The target was ParE, a plasmid stabilization system protein from Flavobacterium. Its site was a mostly helical surface mixing acidic and hydrophobic side chains, and the binder was a nanobody of 121 residues.

Target sequence: MYNLHFIKEALLDIEETVLWYEEQRSGLSYDFELCLEAGLNKISRNPSSFQKRYKSVKILFISRFPYGIHYIINDEKISIIGVFHTSRSPRNWEFRLNSPL

Starting nanobody: QVQLVETGGGLVQPGGSLRLSCTASGFRMIFGIMNWVRQAPGKGLEWLSGIDLVTGTTYYADSVKGRFTISRDNAKNTLYLQMNSLQPDDTAVYFCARELKTRTEVRYNYWGQGTQVTVSS

Modelled complex:
Amino acid sequence: MYNLHFIKEALLDIEETVLWYEEQRSGLSYDFELCLEAGLNKISRNPSSFQKRYKSVKILFISRFPYGIHYIINDEKISIIGVFHTSRSPRNWEFRLNSPL
Amino acid sequence: QVQLVETGGGLVQPGGSLRLSCTASGFRMIFGIMNWVRQAPGKGLEWLSGIDLVTGTTYYADSVKGRFTISRDNAKNTLYLQMNSLQPDDTAVYFCARELKTRTEVRYNYWGQGTQVTVSS
Repeated sequence: MYNLHFIKEALLDIEETVLWYEEQRSGLSYDFELCLEAGLNKISRNPSSFQKRYKSVKILFISRFPYGIHYIINDEKISIIGVFHTSRSPRNWEFRLNSPL
Repeated sequence: QVQLVETGGGLVQPGGSLRLSCTASGFRMIFGIMNWVRQAPGKGLEWLSGIDLVTGTTYYADSVKGRFTISRDNAKNTLYLQMNSLQPDDTAVYFCARELKTRTEVRYNYWGQGTQVTVSS
């Protein structure tokens, strides 16, 4: 069982990416959402099985799309802090670790 | 191909009830907000209700609070609107719509074709 919590910025990452893929080709955003959902389900089932990449942040790279789900685990709560293209540097999202909102 | 299909409209007497359904294909009801919106004859669009797909939080316009209930069934990829205590001014075409956000705007990126609800003696 999983309890995934999304910070506001992570939801915006997801929703902006869905809209971007829909603009590229009809149906592509659906494929992205399915691959993202599969990645989120893997995290929910085995949150500790992925290696830390930067400080306490773990990253799961989703299938077919060049995106990583960035998350942390605190007190058995899984927090999704971002969904980023694999070319993004930690400087672009590091501040999310220091902001509780 | 994304499609939203509303069903369950029809003719009902004042005080009656109807349950609307909106079935989605081509996307999963996981992220964003699903909304019910109506358009009465000769009028603009009126937002009625929404459900946040991540949190399950529901929202209602004051005009329908207490009478209408939004819900969803993720297994069937379907959104519902239970409408009770219907009055003639509830007569409209009812649409469902998917709402997504960017940091700069809110987009209603998918709309259904609508279902007619008529409340008349």

Every structure and outcome described here was computed by a model, and none was measured. Residues are numbered sequentially along each chain, not by an antibody scheme. Each candidate changed the nanobody and was compared with the working design, the best sequence up to that point, which was replaced only by a candidate predicted to be better.

The first candidate was R103L, in CDR3. The arginine formed salt bridges with target E9, D13 and E16, hydrogen-bonded to the E9 backbone and lay against L12. The variant was predicted to bind far less tightly than the working design. The model could not place it reliably, so no new contacts could be read. Leucine presumably failed to replace a positive charge amid acidic side chains.

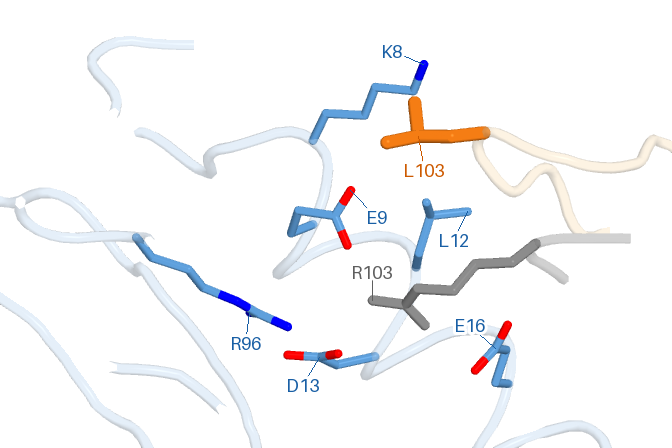
R103L overlaid on the earlier pose, with the old side chain in gray, the new one in orange and target residues, including E9, D13 and E16, in blue. The close-ups each come from a single predicted structure, whose polar contacts are dashed; the text follows the consensus of the predictions, so the two can differ.

R103W replaced the same arginine, with its salt bridges to target E9, D13 and E16. The model suggested that this left affinity far lower than before. No dependable pose emerged. Tryptophan is large and can donate a hydrogen bond, but it is neutral, so bulk apparently did not substitute for charge.

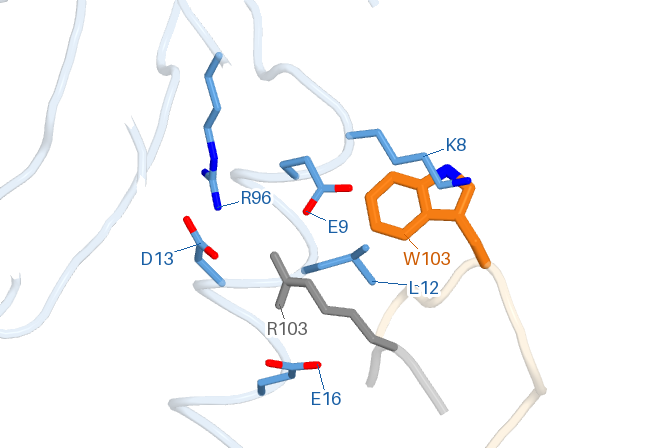
R103W overlaid on the earlier pose, near target E9, L12, D13 and E16.

N109D changed a CDR3 asparagine that rested on target L19. In the prediction, it seemed to hurt binding. The aspartate still touched L19, so the likely cost was electrostatic: it brought a negative charge toward an already acidic surface.

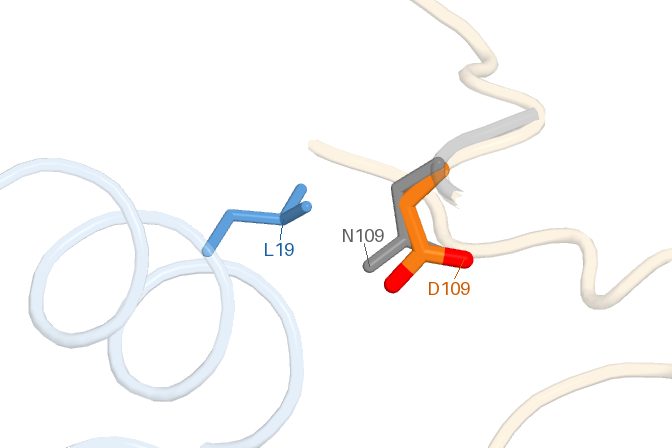
N109D beside target L19.

L100D altered a CDR3 leucine that lay across target E15, V18 and L19. The variant showed greatly reduced predicted binding, and its placement was uncertain. A short, charged side chain would probably cover V18 and L19 poorly while being repelled by E15.

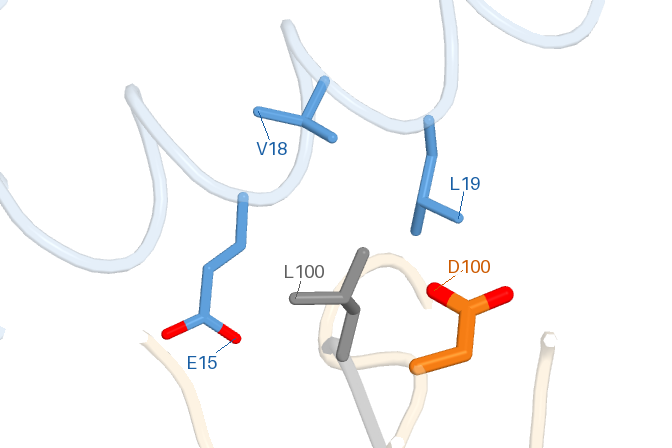
L100D overlaid on the earlier pose, near target E15, V18 and L19.

In CDR1, F31V changed a phenylalanine nestled among target F6, I14, L36 and L40. The computed outcome for engagement of the target was a loss. Valine reached only I14 and E15, which suggested that it could not span the hydrophobic patch as the ring had.

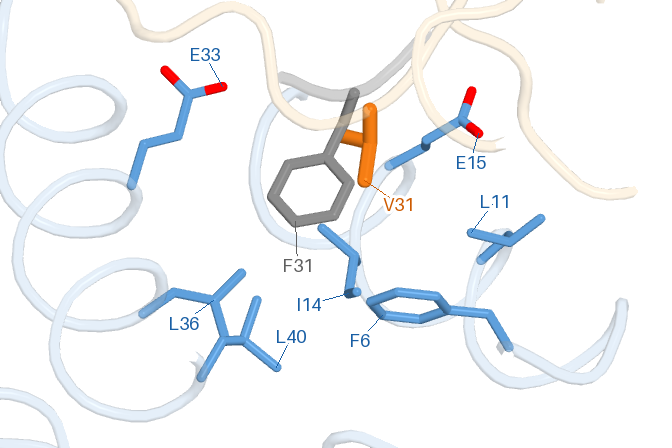
F31V among target F6, I14, E15, L36 and L40.

R103S put serine in place of the arginine that paired with target E9, D13 and E16. The complex was predicted to be far less tight than that of the working design, and it had no trustworthy pose. Polarity alone was apparently insufficient without the reach and charge of arginine.

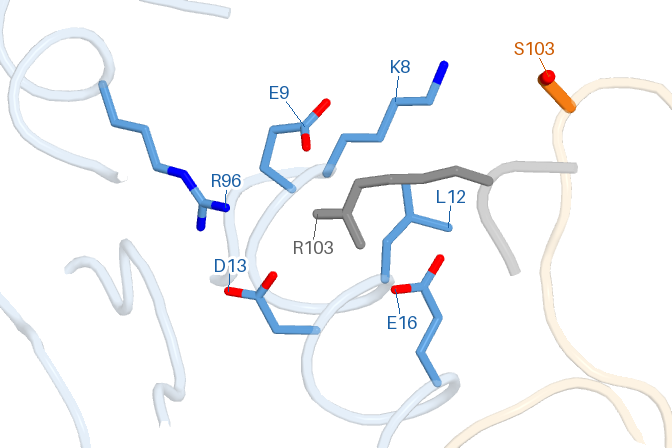
R103S overlaid on the earlier pose, near target E9, L12, D13 and E16.

I30R changed a CDR1 isoleucine that leaned on target E37. The model left affinity about where it was, and the change was not kept. The arginine formed a salt bridge with E37, but the cost of desolvating and ordering a flexible side chain may have offset that gain.

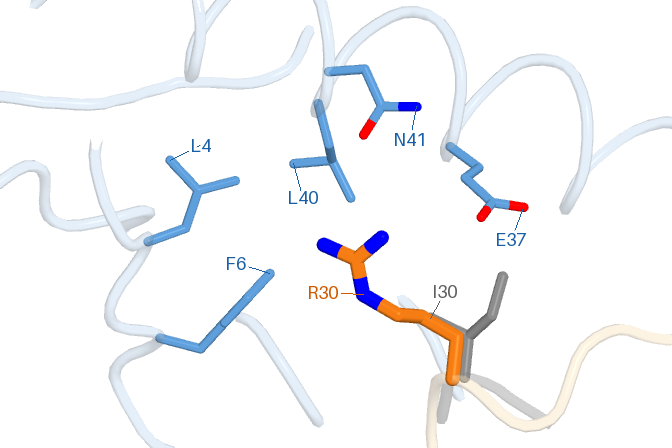
I30R near target F6, E37, L40 and N41.

D52Q changed a CDR2 aspartate that had no stable contact with the target. It appeared to help predicted binding and entered the working design. The glutamine hydrogen-bonded to target E15, while binder N109 lost its contact with L19. The benefit plausibly came from exchanging a negative charge near E15 for a neutral hydrogen-bond donor.

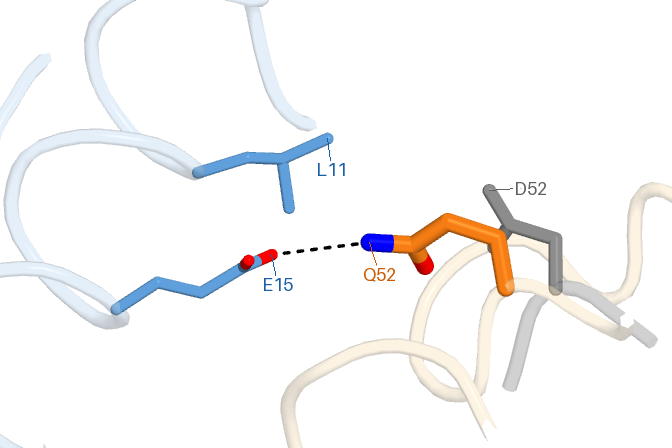
D52Q near target L11 and E15.

L100E, made on the design now carrying D52Q, replaced the leucine that covered target E15, V18 and L19. The variant showed much weaker modelled binding. Glutamate retained only the L19 contact. Binder F31 and Q52 gained some packing, but R98 lost its salt bridge to target E33, K101 its backbone hydrogen bond to E15, and R107 its contact with L19. As with aspartate, an acid seemed poorly suited to a hydrophobic spot bordered by glutamates.

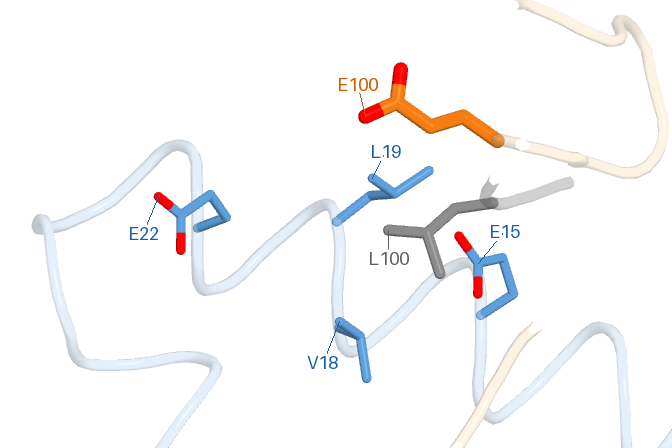
L100E near target E15, V18, L19 and E22.

F31S/G32S changed neighbouring CDR1 residues. In the working design, F31 touched target I14, E33, L36 and L40, and G32 grazed E15. The predicted result was a loss of binding. S31 kept only I14, S32 still just brushed E15, and binder Q52 lost its hydrogen bond to E15 amid other rearrangements. Removal of the ring was a likely cause, although the two changes were not separated.

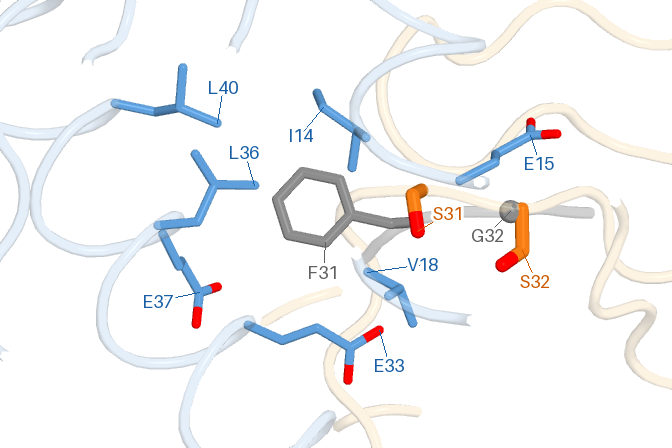
F31S/G32S near target I14, E15, E33, L36 and L40.

F31L exchanged the same ring, seated on target I14, E33, L36 and L40, for leucine. This candidate was predicted to bind far less tightly than the working design. Leucine touched only I14, and the bond from binder Q52 to target E15 disappeared. Hydrophobicity without the broad aromatic shape seemed inadequate, though the contacts did not explain why the penalty was larger than with smaller residues.

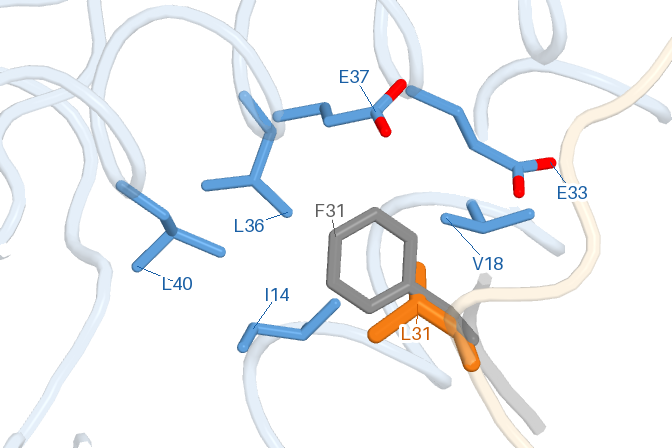
F31L among target I14, E33, L36 and L40.

T102F/E105R changed two CDR3 residues: T102 lay against target E16, and E105 had no lasting contact. The model put affinity far lower than before. F102 lay on L19 instead, and R105 found no steady partner. Binder R103 also lost its interactions with target E9 and L12. The pair may have displaced that arginine, but neither change could be blamed alone.

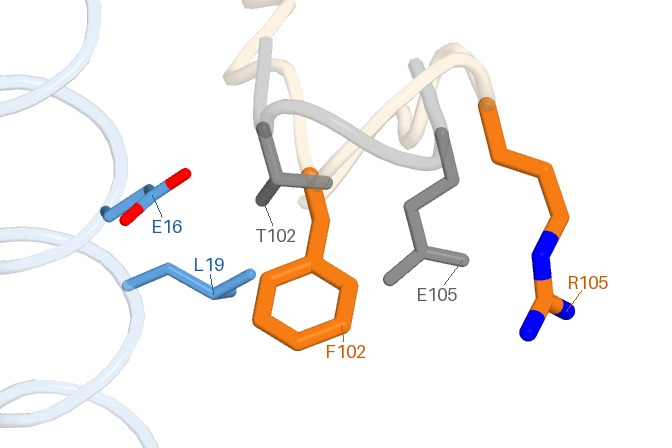
T102F/E105R with target E16 and L19.

L53G removed a CDR2 side chain that made no consistent contact with the target. By the model's estimate it helped binding, and it joined D52Q in the working design. Glycine made no steady contact either, but binder R28 gained packing and a backbone hydrogen bond with target E33, and F31 reached E37. The effect was probably indirect, with a smaller, more flexible residue letting the adjacent CDR1 settle against the target.

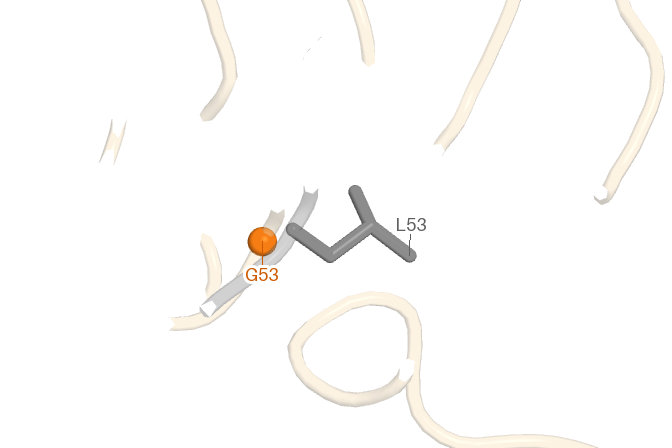
L53G, with no target residue near enough to be drawn.

G32H/V54L changed a CDR1 glycine that skimmed target E15 and a CDR2 valine that rested on F6 and L11. The variant showed improved predicted binding, and both changes were carried forward. H32 hydrogen-bonded to target E33, and L54 kept the contacts with F6 and L11. Binder R98 switched its salt bridge from E33 to E22, while K101 and R107 lost contacts with E15 and L19, respectively. The new hydrogen bond, fuller hydrophobic packing or both could have accounted for the gain.

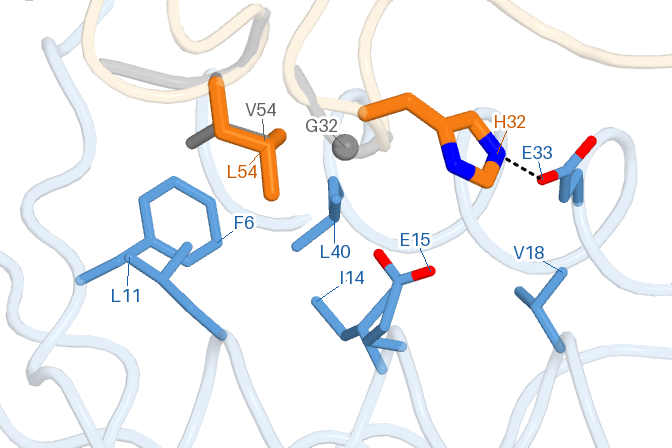
G32H/V54L near target F6, L11, E15 and E33.

G26F changed a CDR1 glycine in marginal contact with target Y30. The computed effect on engagement was essentially nil, and glycine was retained. The new ring did lie against Y30, but this contact was perhaps too peripheral to contribute much.

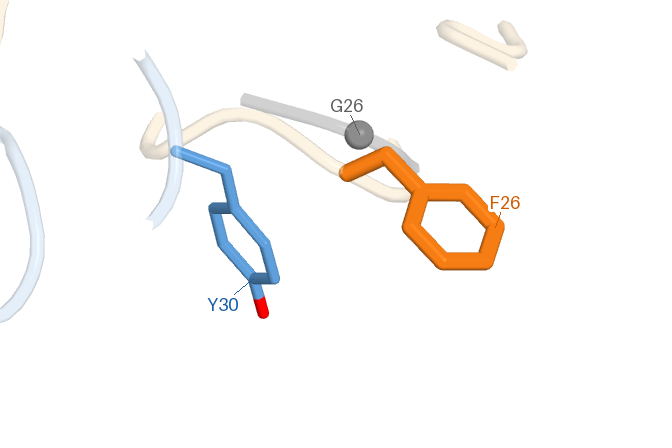
G26F beside target Y30.

N109Q lengthened an asparagine that by now only grazed target E22. The variant was predicted to bind about as tightly as the working design and was not adopted. Glutamine made a hydrogen bond to E22, which may have been worth little more than the bonds to water it replaced.

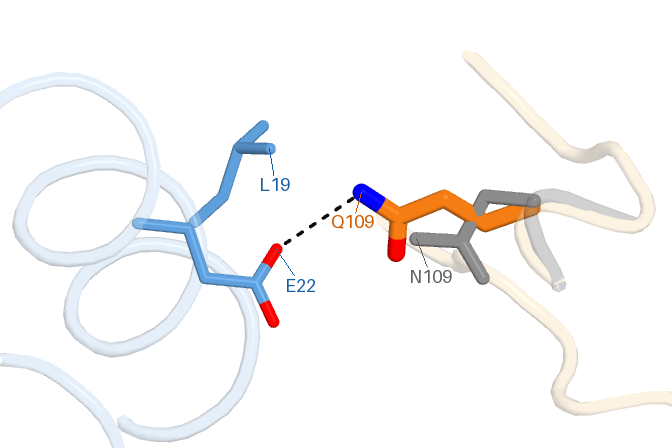
N109Q near target L19 and E22.

G26Y/F31N changed the glycine that brushed target Y30 and the phenylalanine that covered I14, E33, L36, E37 and L40. The model indicated lower affinity than before. Y26 hardly touched Y30. N31 kept I14 and hydrogen-bonded to E33, and binder H32 gained contacts with E15 and V18. These additions probably failed to repay the lost packing on L36 and L40, although a contribution from G26Y could not be excluded.

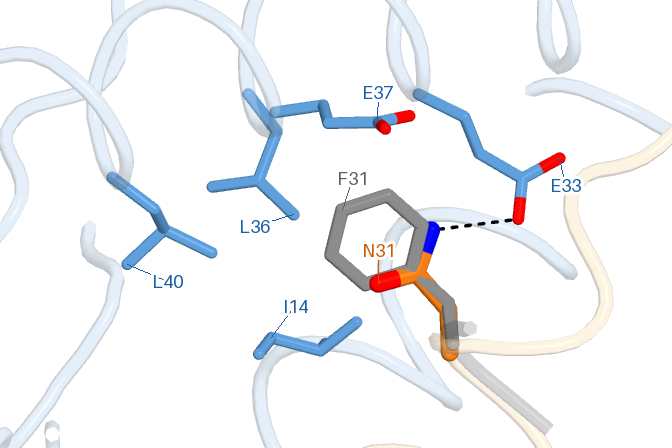
The F31N change of G26Y/F31N, among target I14, E33, L36, E37 and L40.

R98T/R103Q replaced two CDR3 arginines, the first paired with target E22 and the second with E9, D13 and E16. In the prediction, the pair hurt binding severely. The pose shifted, leaving T98 without a stable contact and Q103 against target E23 and S26. Binder L100 came away from E15 and L19, and T102 from E16. This fitted an anchoring role for R103, as its single changes had suggested, but the share due to R98T was unknown.

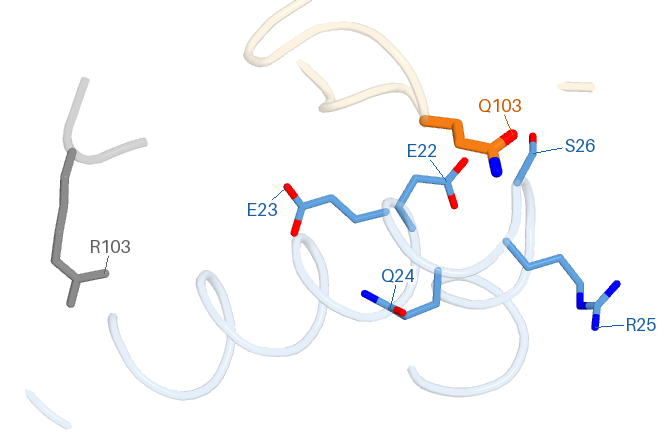
The R103Q change of R98T/R103Q near target E22, E23 and S26, with the earlier binder overlaid on the new pose.

R28N changed a CDR1 arginine that lay along target Y30, E33 and L34, made a backbone hydrogen bond to E33 and formed a salt bridge with E37. The variant showed reduced binding in the model. Asparagine preserved the backbone bond and hydrogen-bonded to E37, but the packing and salt bridge were gone. Both the length and the charge of arginine probably mattered.

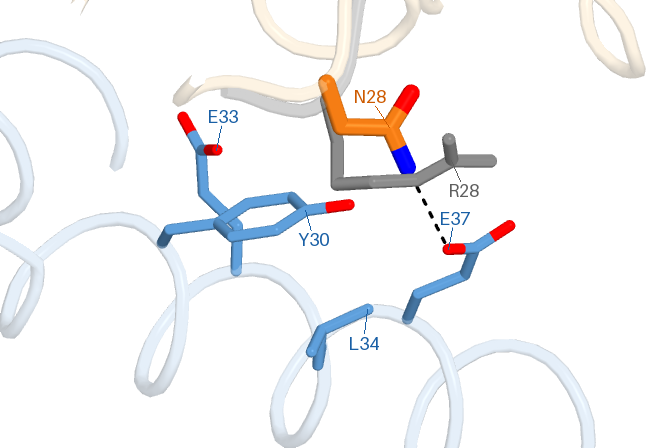
R28N near target Y30, E33, L34 and E37.

The best design overall was therefore G32H/D52Q/L53G/V54L. It was predicted to bind far better than the starting nanobody, and its interface was modelled with confidence.

Final sequence: QVQLVETGGGLVQPGGSLRLSCTASGFRMIFHIMNWVRQAPGKGLEWLSGIQGLTGTTYYADSVKGRFTISRDNAKNTLYLQMNSLQPDDTAVYFCARELKTRTEVRYNYWGQGTQVTVSS

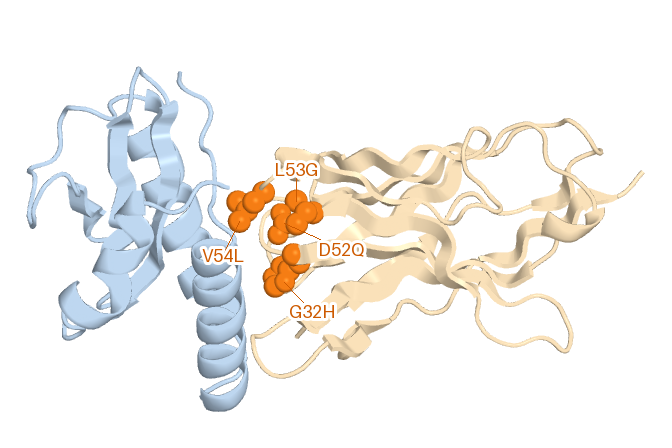
The whole final complex, with the target in pale blue, the binder in pale orange and the side chains that differ from the start as orange spheres.

For this target, the predictions favored well-placed positive charges combined with close hydrophobic packing. In CDR3, they called for arginine at binder position 103, facing target E9, D13 and E16, despite the like charge of target R96 nearby. They also preferred leucine to an acid at 100, against E15 and L19. In CDR1, they favored phenylalanine at 31, over I14, L36 and L40, and arginine at 28, reaching along the helix to E37.

Around those anchors, the predictions favored neutral glutamine at 52, which lay on target L11 in the final model, and glycine at 53. Histidine at 32 and leucine at 54 were supported as a pair, meeting E33 and the F6 and L11 patch, respectively. Extra contacts from positions 26, 30 and 109 brought no clear predicted benefit. The changes to avoid were acids at 100 or 109, loss of the ring at 31, loss of the arginines at 28 or 103, and combinations such as T102F/E105R that loosened the modelled hold of R103 on the target's acidic cluster.